The target is a glutaredoxin family protein from Bacillaceae.

Target sequence: MNIVVYSHSNCIYCNHQKQWMEENNIEFQEKDIKNDQESYMEFLKIKAPGTPFTIIKTKKTEHQIIGFNKEQLTKLLLQPNRMEQ

Starting nanobody, numbered sequentially along the chain: QVQLQESGGGLVQAGGSLRLSCAASGNISIIIVAGWYRQAPGKERELVAGITSSGNANYADSVKGRFTISRDNAKNTVYLQMNSLKPEDTAVYYCAVLVLHPTDSDGAHLYWGQGTQVTVSS

Predicted complex (target, then binder):
């Protein structure tokens, strides 16, 4: 399972989501769209609707979460065997 | 809300130049990043150039060296200078801006312009 979060330092909801993920021992890759050239170009290419924008890839599926949607993230990441088969 | 007004499109001969403008208005604290996209008939909308709030710019390979993206932060306006235009550059060009609102504790939001037609004749 691969988890990417597109974020920037001006984004309060991004900081809340990252804190929540850390508190729940969820590993993720942060992509800083303000300071990293590859990251902001990716964000624009995928036409992400805003920040935070979370992509969860498994072997079989991809989920895209707009904003800090704690309910959806809990269902996808904290429910046993949901994403792992 | 944020509104984008695009201008500068039109008909131009191959080898010519055009300058597109995208003026953002409304509830804006800062534009975090902006991009110019294009969509030819029957094709998907593709990114041609992007720029950050600090002015760091990047381009699709197909336009590198011919197109220049720039921005005027005081006017909340993004530009695309298109030089050495080719018939294959013919498309509707769209501006998109990722906006942080002044009173919004949420994340930033991506806004789209209406599109402006660029036609490059042989």
């Amino acid at each position: 399972m691969n988890i990417v979060v597109y974020s920037h330092s001006n984004c309060i909801y991004c900081n809340h989501q990252k804190q929540w993920m850390e508190e729940n021992n969820i590993e993720f890759q942060e992509k800083d769209i303000k300071n990293d050239q590859e990251s902001y170009m990716e964000f624009l290419k995928i036409k992400a609707p805003g920040t935070p924008f979370t992509i969860i890839k498994t072997k079989k599926t991809e989920h895209q979460i707009i904003g800090f949607n704690k309910e959806q993230l809990t269902k996808l990441l904290l429910q046993p065997n949901r994403m792992e088969q | 809300q944020v509104q984008l007004q695009e201008s500068g499109g039109g008909l131009v001969q191959a080898g010519g130049s055009l300058r597109l403008s995208c003026a953002a208005s409304g509830n804006i604290s800062i534009i975090i990043v902006a991009g110019w996209y294009r969509q030819a008939p029957g094709k998907e909308r593709e990114l041609v150039a992007g720029i950050t709030s600090s002015g760091n710019a990047n381009y699709a390979d197909s336009v590198k060296g011919r197109f220049t993206i720039s921005r005027d932060n005081a006017k909340n306006t993004v530009y695309l200078q298109m030089n050495s235009l080719k018939p294959e550059d013919t498309a509707v060009y769209y501006c998109a801006v990722l906006v942080l609102h002044p009173t919004d504790s949420d994340g930033a939001h991506l806004y789209w312009g209406q599109g402006t037609q660029v036609t490059v004749s042989s």

Every structure and effect on binding described here was predicted by a model, and none was measured.

## Trial 1: T52R

The binder's Thr52, in CDR2, packed against Tyr40 on a target helix. T52R scored far below the starting design, and the model could not place the variant reliably. A long, charged arginine probably fit poorly where a compact threonine had rested against the aromatic ring.

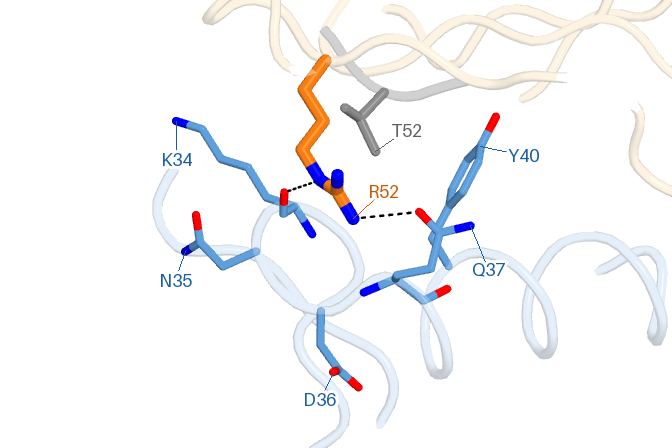
T52R near target Lys34, Gln37 and Tyr40, with the old side chain in gray, the new one in orange and target residues in blue. These views use one predicted model apiece and draw its polar contacts as dashes; a bond that most other predictions lack is treated as absent in the text.

## Trial 2: T52W/S105I

T52W changed the same binder position beside target Tyr40, while S105I replaced a CDR3 serine that grazed target Ile12 and Tyr13. The pair underperformed badly in silico and gave no dependable complex. Either substitution could have been responsible, although arginine and tryptophan together suggested limited room at position 52.

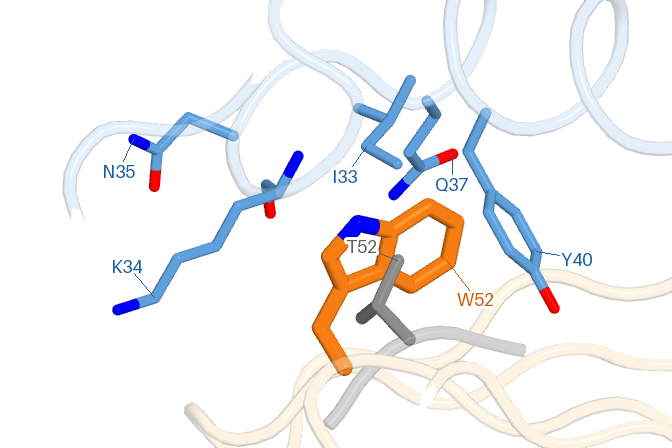
T52W with target Ile33, Lys34, Gln37 and Tyr40.

## Trial 3: G107Q/L110A

In CDR3, Gly107 lay lightly against target Cys11, Tyr13 and Thr51. The binder's Leu110 packed on target Lys47 and Pro49 and shared a backbone hydrogen bond with the latter. G107Q/L110A was computed to be highly unfavorable, leaving the binding mode unresolved. Alanine may have removed needed hydrophobic surface, or glutamine may have crowded a stretch that relied on glycine's small size and flexibility.

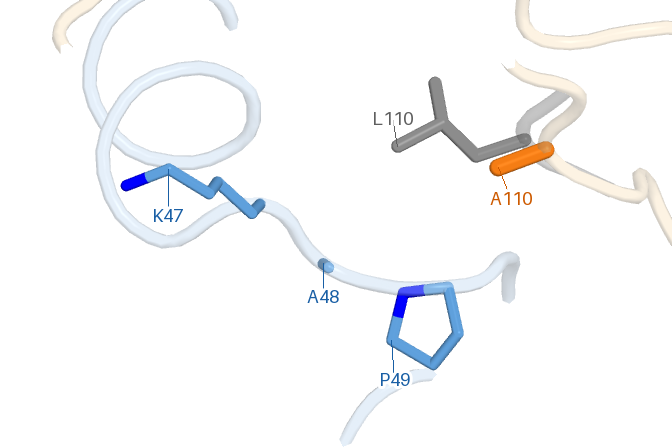
L110A beside target Lys47, Ala48 and Pro49.

## Trial 4: V33I/H109L

The binder's Val33, in CDR1, packed on target Tyr40 and Leu44, and His109 in CDR3 only brushed target Pro49 and Gly50. V33I/H109L outperformed the starting design in silico and became the parent sequence, on which further substitutions were made.

The binder's Ile33 kept valine's contacts and also reached target Phe43, while Leu109 remained peripheral. One extra carbon plausibly filled this hydrophobic patch better, though the substitutions were not tested separately.

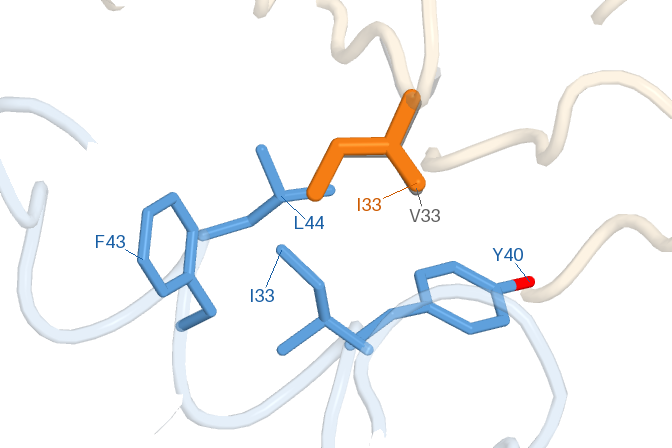
V33I among target Ile33, Tyr40, Phe43 and Leu44.

## Trial 5: I33T/L98S

This trial placed hydroxyl groups at the binder's Ile33, which touched target Tyr40, Phe43 and Leu44, and at Leu98 in CDR3, which also packed on Phe43. I33T/L98S scored far below the parent sequence, with no credible bound structure. Smaller, polar side chains would cover this nonpolar surface poorly and are costly to bury without hydrogen-bond partners, a likely explanation for the combined loss.

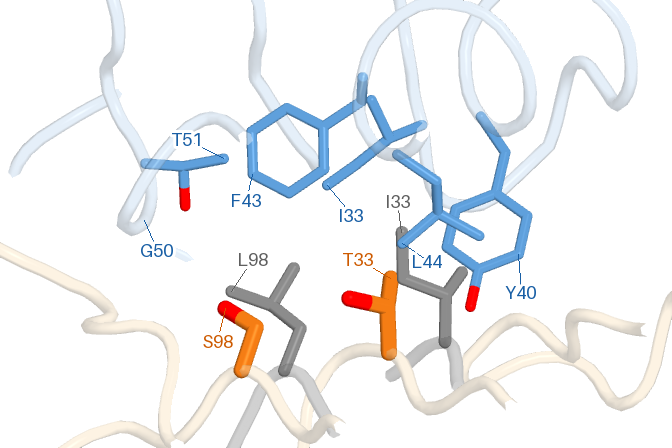
I33T/L98S facing target Tyr40, Phe43 and Leu44.

## Trial 6: L100F

The binder's Leu100, in CDR3, rested on Asn10 in a target loop. Exchanging it for phenylalanine was computed to be unfavorable. Phe100 still packed on Asn10, and the binder's Asn56 even gained a hydrogen bond to target Gln37, so the contacts did not explain the decline.

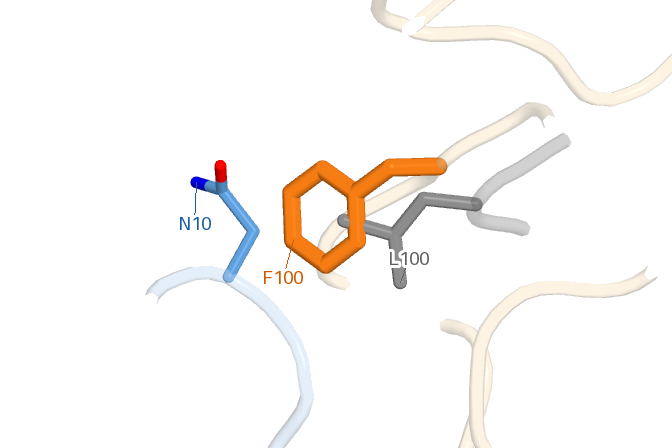
L100F next to target Asn10.

## Trial 7: D106K/A108S

In the parent sequence, Asp106 of CDR3 only skimmed target Tyr13 and Thr51, while the binder's Ala108 bonded to Thr51 through its backbone. D106K/A108S scored above the parent sequence and took its place.

Ser108 retained the backbone bonds and added side-chain hydrogen bonds to target His8 and Thr51. Lys106 made only glancing contact with target Tyr13, Thr51 and Pro52. A small hydroxyl finding polar partners was the more visible explanation, but the charge reversal at 106 may also have contributed.

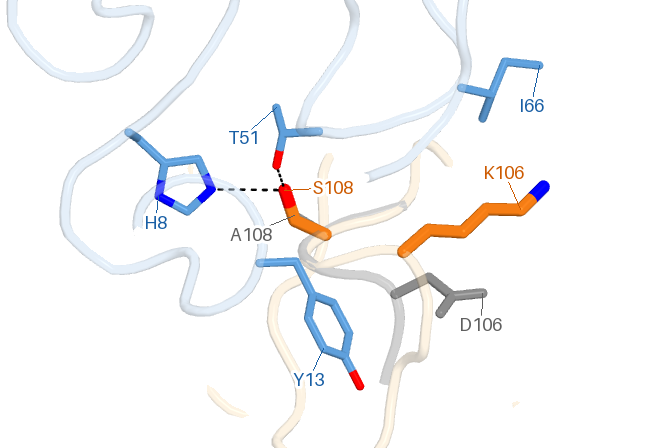
D106K/A108S with target His8, Tyr13, Thr51 and Ile66.

## Trial 8: I33M/G50T

The binder's Ile33 sat against target Tyr40, Phe43 and Leu44, and its Gly50, in CDR2, lay just within reach of target Tyr40, Met41 and Leu44. I33M/G50T underperformed the parent sequence in silico by a wide margin.

Both new side chains packed on Tyr40, but Met33 missed Phe43 and Leu44. The binder's framework residues Tyr37 and Arg45 also lost their hold on target Lys47, although its Ile32, Leu110 and Trp112 picked up contacts. Added bulk at 50 or the different shape at 33 may have shifted the nanobody along the helix.

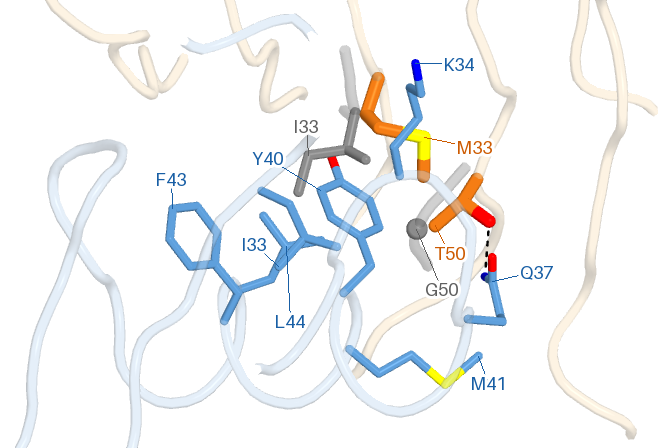
I33M/G50T against target Tyr40, Met41, Phe43 and Leu44.

## Trial 9: S105R

The binder's Ser105 made only faint contact with target Tyr13. S105R scored about level with the parent sequence and was not carried forward. Arg105 brushed target Asn10 and Ile12 instead, and the binder's Ser108 lost a backbone hydrogen bond to target Thr51. The position seemed exposed enough to accept a long side chain without offering it a firm partner.

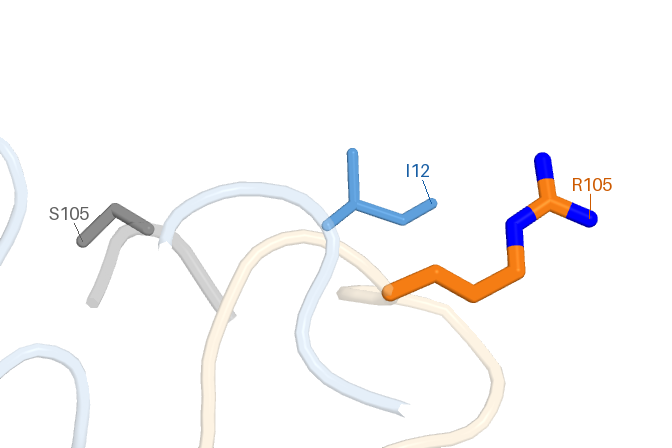
S105R near target Ile12.

## Trial 10: S108T

The binder's Ser108 hydrogen-bonded to target His8 and Thr51, and S108T added a methyl group beside its hydroxyl. The variant scored below the parent sequence. Thr108 kept the side-chain bonds and the backbone pairing with Thr51, but lost a further bond from its own backbone to that residue. The branch probably disturbed a closely fitted site.

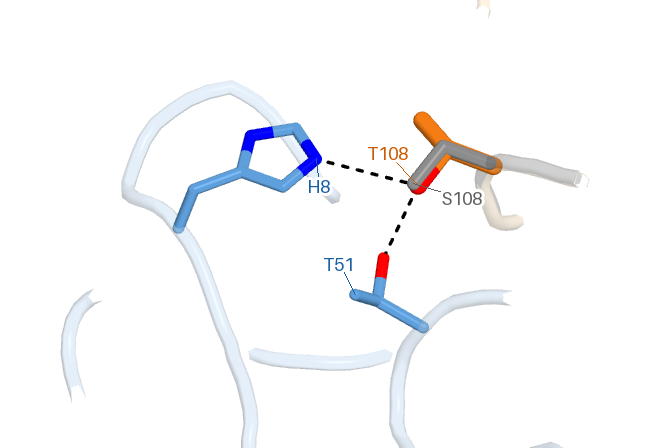
S108T with target His8 and Thr51.

## Trial 11: I32H/G50R

Ile32 of CDR1 packed on target His8, while the binder's Gly50 lay close to target Tyr40, Met41 and Leu44. I32H/G50R was computed to be strongly unfavorable, and no trustworthy arrangement of the proteins emerged. As with threonine earlier, a side chain at 50 may have obstructed the approach to the helix, but each came with another substitution that could have done the harm.

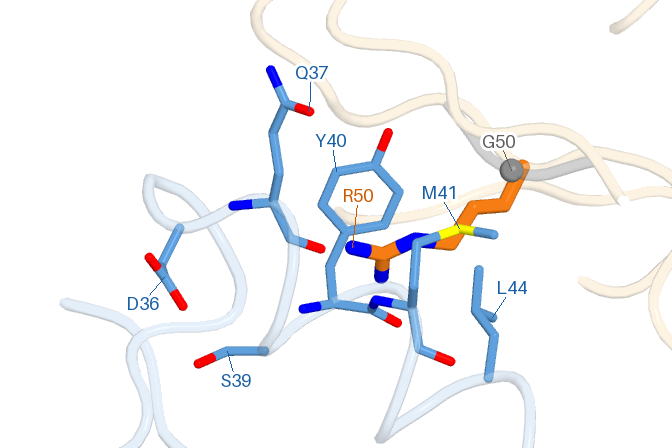
G50R beside target Gln37, Tyr40, Met41 and Leu44.

## Trial 12: I51K/L109W

Both binder positions had marginal contacts: Ile51 in CDR2 with target Tyr40, and Leu109 with target Pro49 and Gly50. In silico, I51K/L109W underperformed the parent sequence.

Trp109 reached target Ile66 and the binder's Ile32 gained target Lys34, while Lys51 stayed marginal. However, the binder's Asn56 and Asn58 lost hydrogen bonds to Tyr40. Position 51 usually points into a nanobody's core, so lysine may have unsettled CDR2 enough to outweigh the new packing.

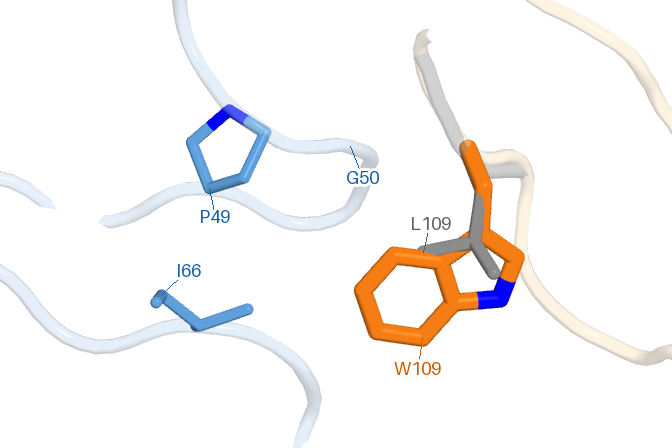
L109W near target Pro49, Gly50 and Ile66.

## Trial 13: A57M/L98R

Ala57 in CDR2 scarcely met target Tyr40, whereas the binder's Leu98 packed on target Phe43. A57M/L98R scored far below the parent sequence, and the complex could not be modelled with confidence. Burying a charge in leucine's hydrophobic site was a likely cost, consistent with the earlier serine variant, though an effect of Met57 could not be excluded.

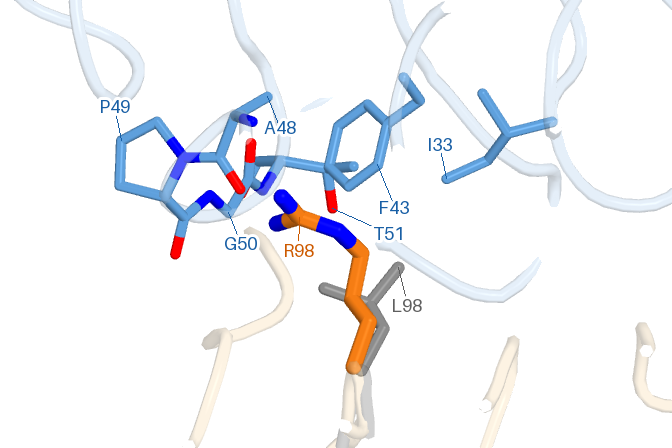
L98R among target Ile33, Phe43, Pro49 and Thr51.

## Trial 14: I33F/S108D

These substitutions changed the binder's Ile33, on target Tyr40, Phe43 and Leu44, and its Ser108, bonded to target His8 and Thr51. The computed effect was severely unfavorable, with no convincing docked structure. Phenylalanine may have overfilled a site suited to isoleucine. Aspartate, which is charged and cannot donate a hydrogen bond as serine does, may equally have disrupted the polar site.

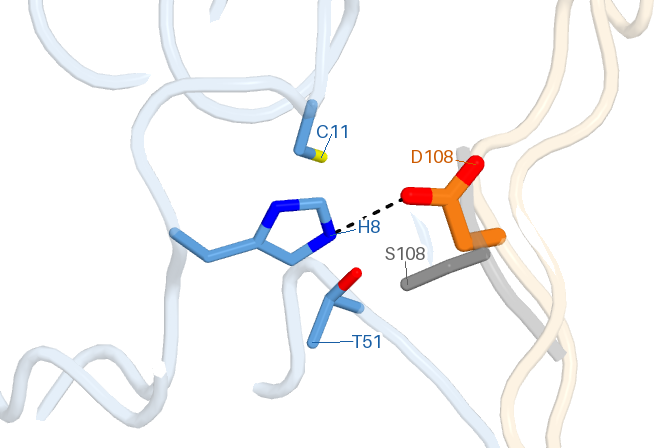
S108D with target His8, Cys11 and Thr51.

## Trial 15: P102Q

Pro102 in CDR3 had no persistent contact with the target. P102Q outperformed the parent sequence in silico and was carried forward as its replacement.

Gln102 hydrogen-bonded to the backbone of target Asn10 and Ile12 and packed on Ile12. Further along CDR3, Ser105 gained packing and a backbone bond with target Phe68, and Gly107 paired its backbone with that of target Thr51. This lone substitution probably helped in two ways: glutamine's amide reached exposed backbone groups, and removing proline's constraint let the loop settle against the target.

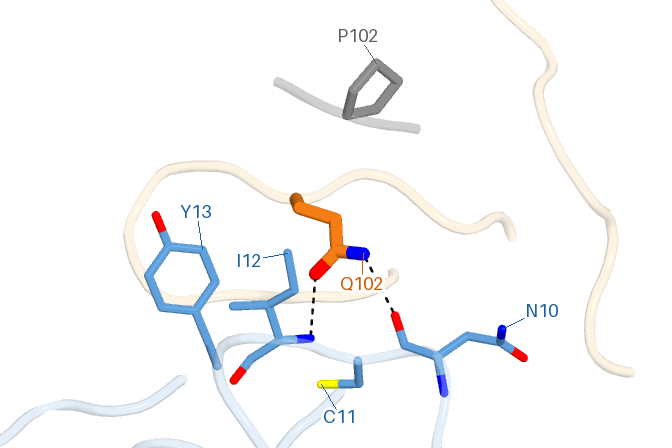
P102Q beside target Asn10, Cys11, Ile12 and Tyr13.

## Trial 16: T52I/Q102V

The binder's Thr52 packed on target Tyr40, and its Gln102 bonded to the backbone of target Asn10 and Ile12. T52I/Q102V scored below the parent sequence.

Ile52 still packed on Tyr40, but Val102 had no lasting contact. CDR3 rearranged, with Ser105 leaving target Phe68 and Lys106 trading target Ile66 for Ile12 and Tyr13. Valine's inability to replace the amide's hydrogen bonds was the likelier cause, although the larger residue at 52 may have added to it.

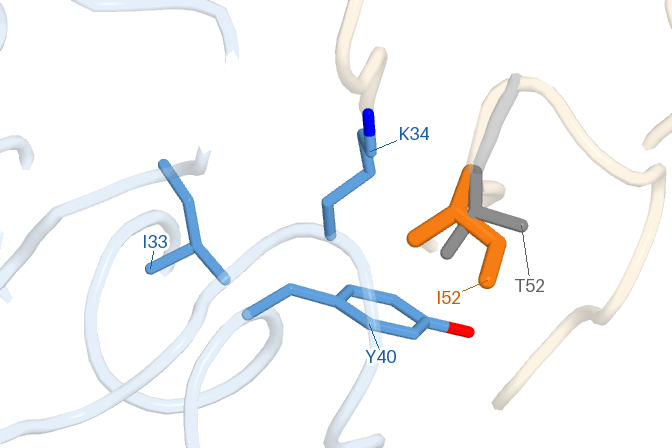
T52I with target Ile33, Lys34 and Tyr40.

## Trial 17: G35R/Y59L

Gly35 at the end of CDR1 just reached target Leu44, and Tyr59 in CDR2 grazed target Met41. G35R/Y59L underperformed heavily in silico, and the nanobody's placement became uncertain. A glycine with little contact can still matter by leaving space, and arginine may have blocked the room Leu44 needed. The share due to Leu59 was unknown.

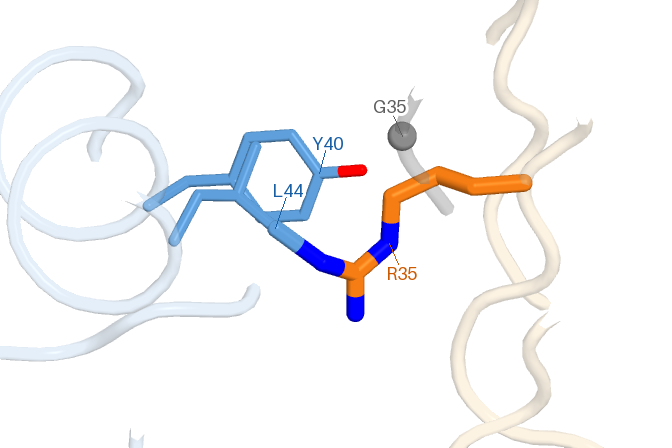
G35R facing target Tyr40 and Leu44.

## Trial 18: T103L/S108R

Thr103 in CDR3 lightly touched target Tyr13, while the binder's Ser108 bonded to target His8 and Thr51. T103L/S108R was computed to be very unfavorable.

Leu103 found no stable partner, and Arg108 kept only the backbone pairing with Thr51. The binder's Gln102 also lost target Asn10 and Ile12. Since even threonine had been disfavored at 108, arginine plausibly pushed the loop out of place, though Leu103 could have disturbed its neighbor too.

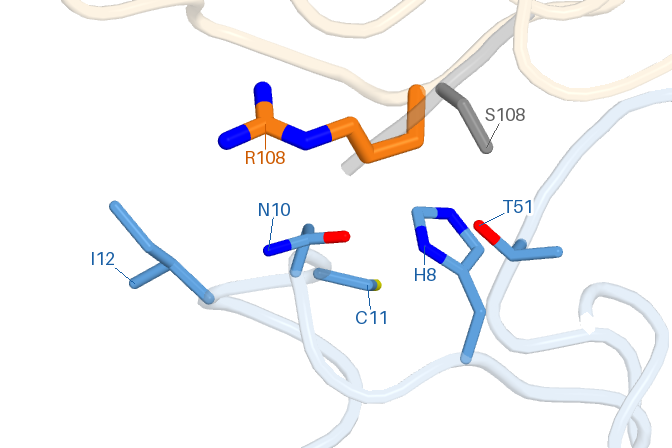
S108R among target His8, Asn10, Cys11, Ile12 and Thr51.

## Trial 19: L98F/K106W

The binder's Leu98 packed on target Phe43, and in the current parent sequence Lys106 packed on target Ile66. L98F/K106W scored far below that parent.

Phe98 spread across target Ile33, Phe43, Gly50 and Thr51, but Trp106 only skimmed target Tyr13, Thr51 and Ile66. The binder's Gln102 again lost its hydrogen bonds and packing. One or both rings probably displaced CDR3, costing more than the broader contact at 98 returned.

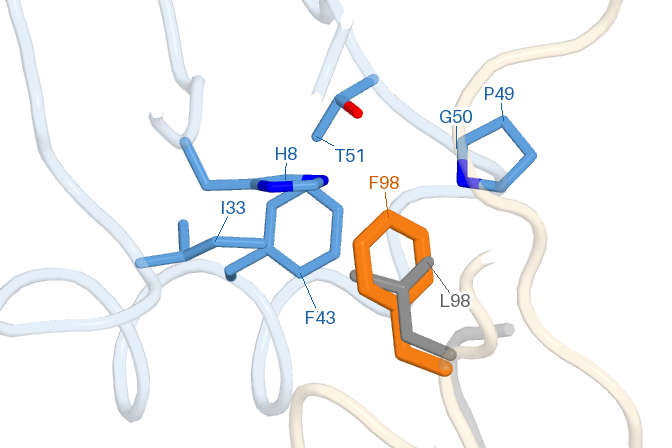
L98F among target Ile33, Phe43, Gly50 and Thr51.

## What the predictions favor

The best design carried V33I/P102Q/D106K/A108S/H109L. It scored far above the starting design, and its interface was predicted with confidence.

Final sequence: QVQLQESGGGLVQAGGSLRLSCAASGNISIIIIAGWYRQAPGKERELVAGITSSGNANYADSVKGRFTISRDNAKNTVYLQMNSLKPEDTAVYYCAVLVLHQTDSKGSLLYWGQGTQVTVSS

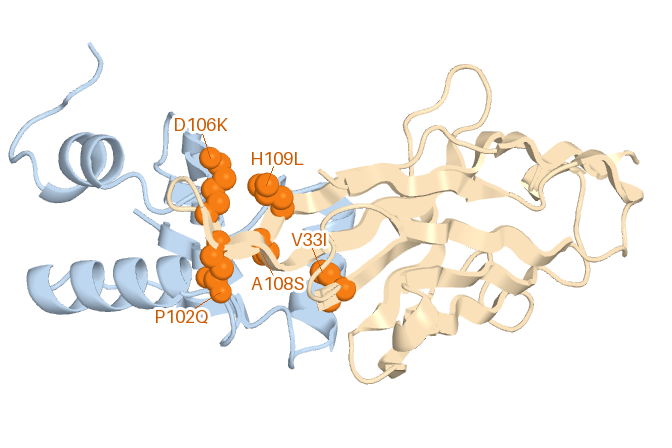
The whole final complex, with the target in pale blue, the binder in pale orange and side chains that differ from the start as orange spheres.

On the target helix bearing Tyr40, Phe43 and Leu44, the predictions favored medium-sized aliphatic side chains: isoleucine at binder position 33 and leucine at 98. Nearby, they favored compact Thr52 and the space left by Gly35 and Gly50. The binder's Asn56 and Asn58 supplied hydrogen bonds to target Tyr40 and Gln37, while framework Tyr37, Arg45, Leu47 and Trp112 gripped the region from target Met41 to Lys47. These supporting residues were never varied.

Along the target's loops, the predictions favored well-placed polar groups: glutamine at binder position 102 for the backbone of Asn10 and Ile12, and serine at 108 for His8 and Thr51. The binder's Ser105, Gly107, Ser108 and Leu110 added backbone pairing with target Phe68, Thr51 and Pro49. Its Ile32, Leu100 and Lys106 packed on target His8, Asn10 and Ile66, respectively.

The predictions argued against polar or aromatic replacements at binder positions 33 and 98, bulk at 35, 50 and 52, phenylalanine at 100, and anything larger than serine at 108. Many of these lessons rested on paired substitutions and remained inferences. Across the trials, new contacts tended to improve predicted binding only when the existing hydrogen bonds and close fit survived.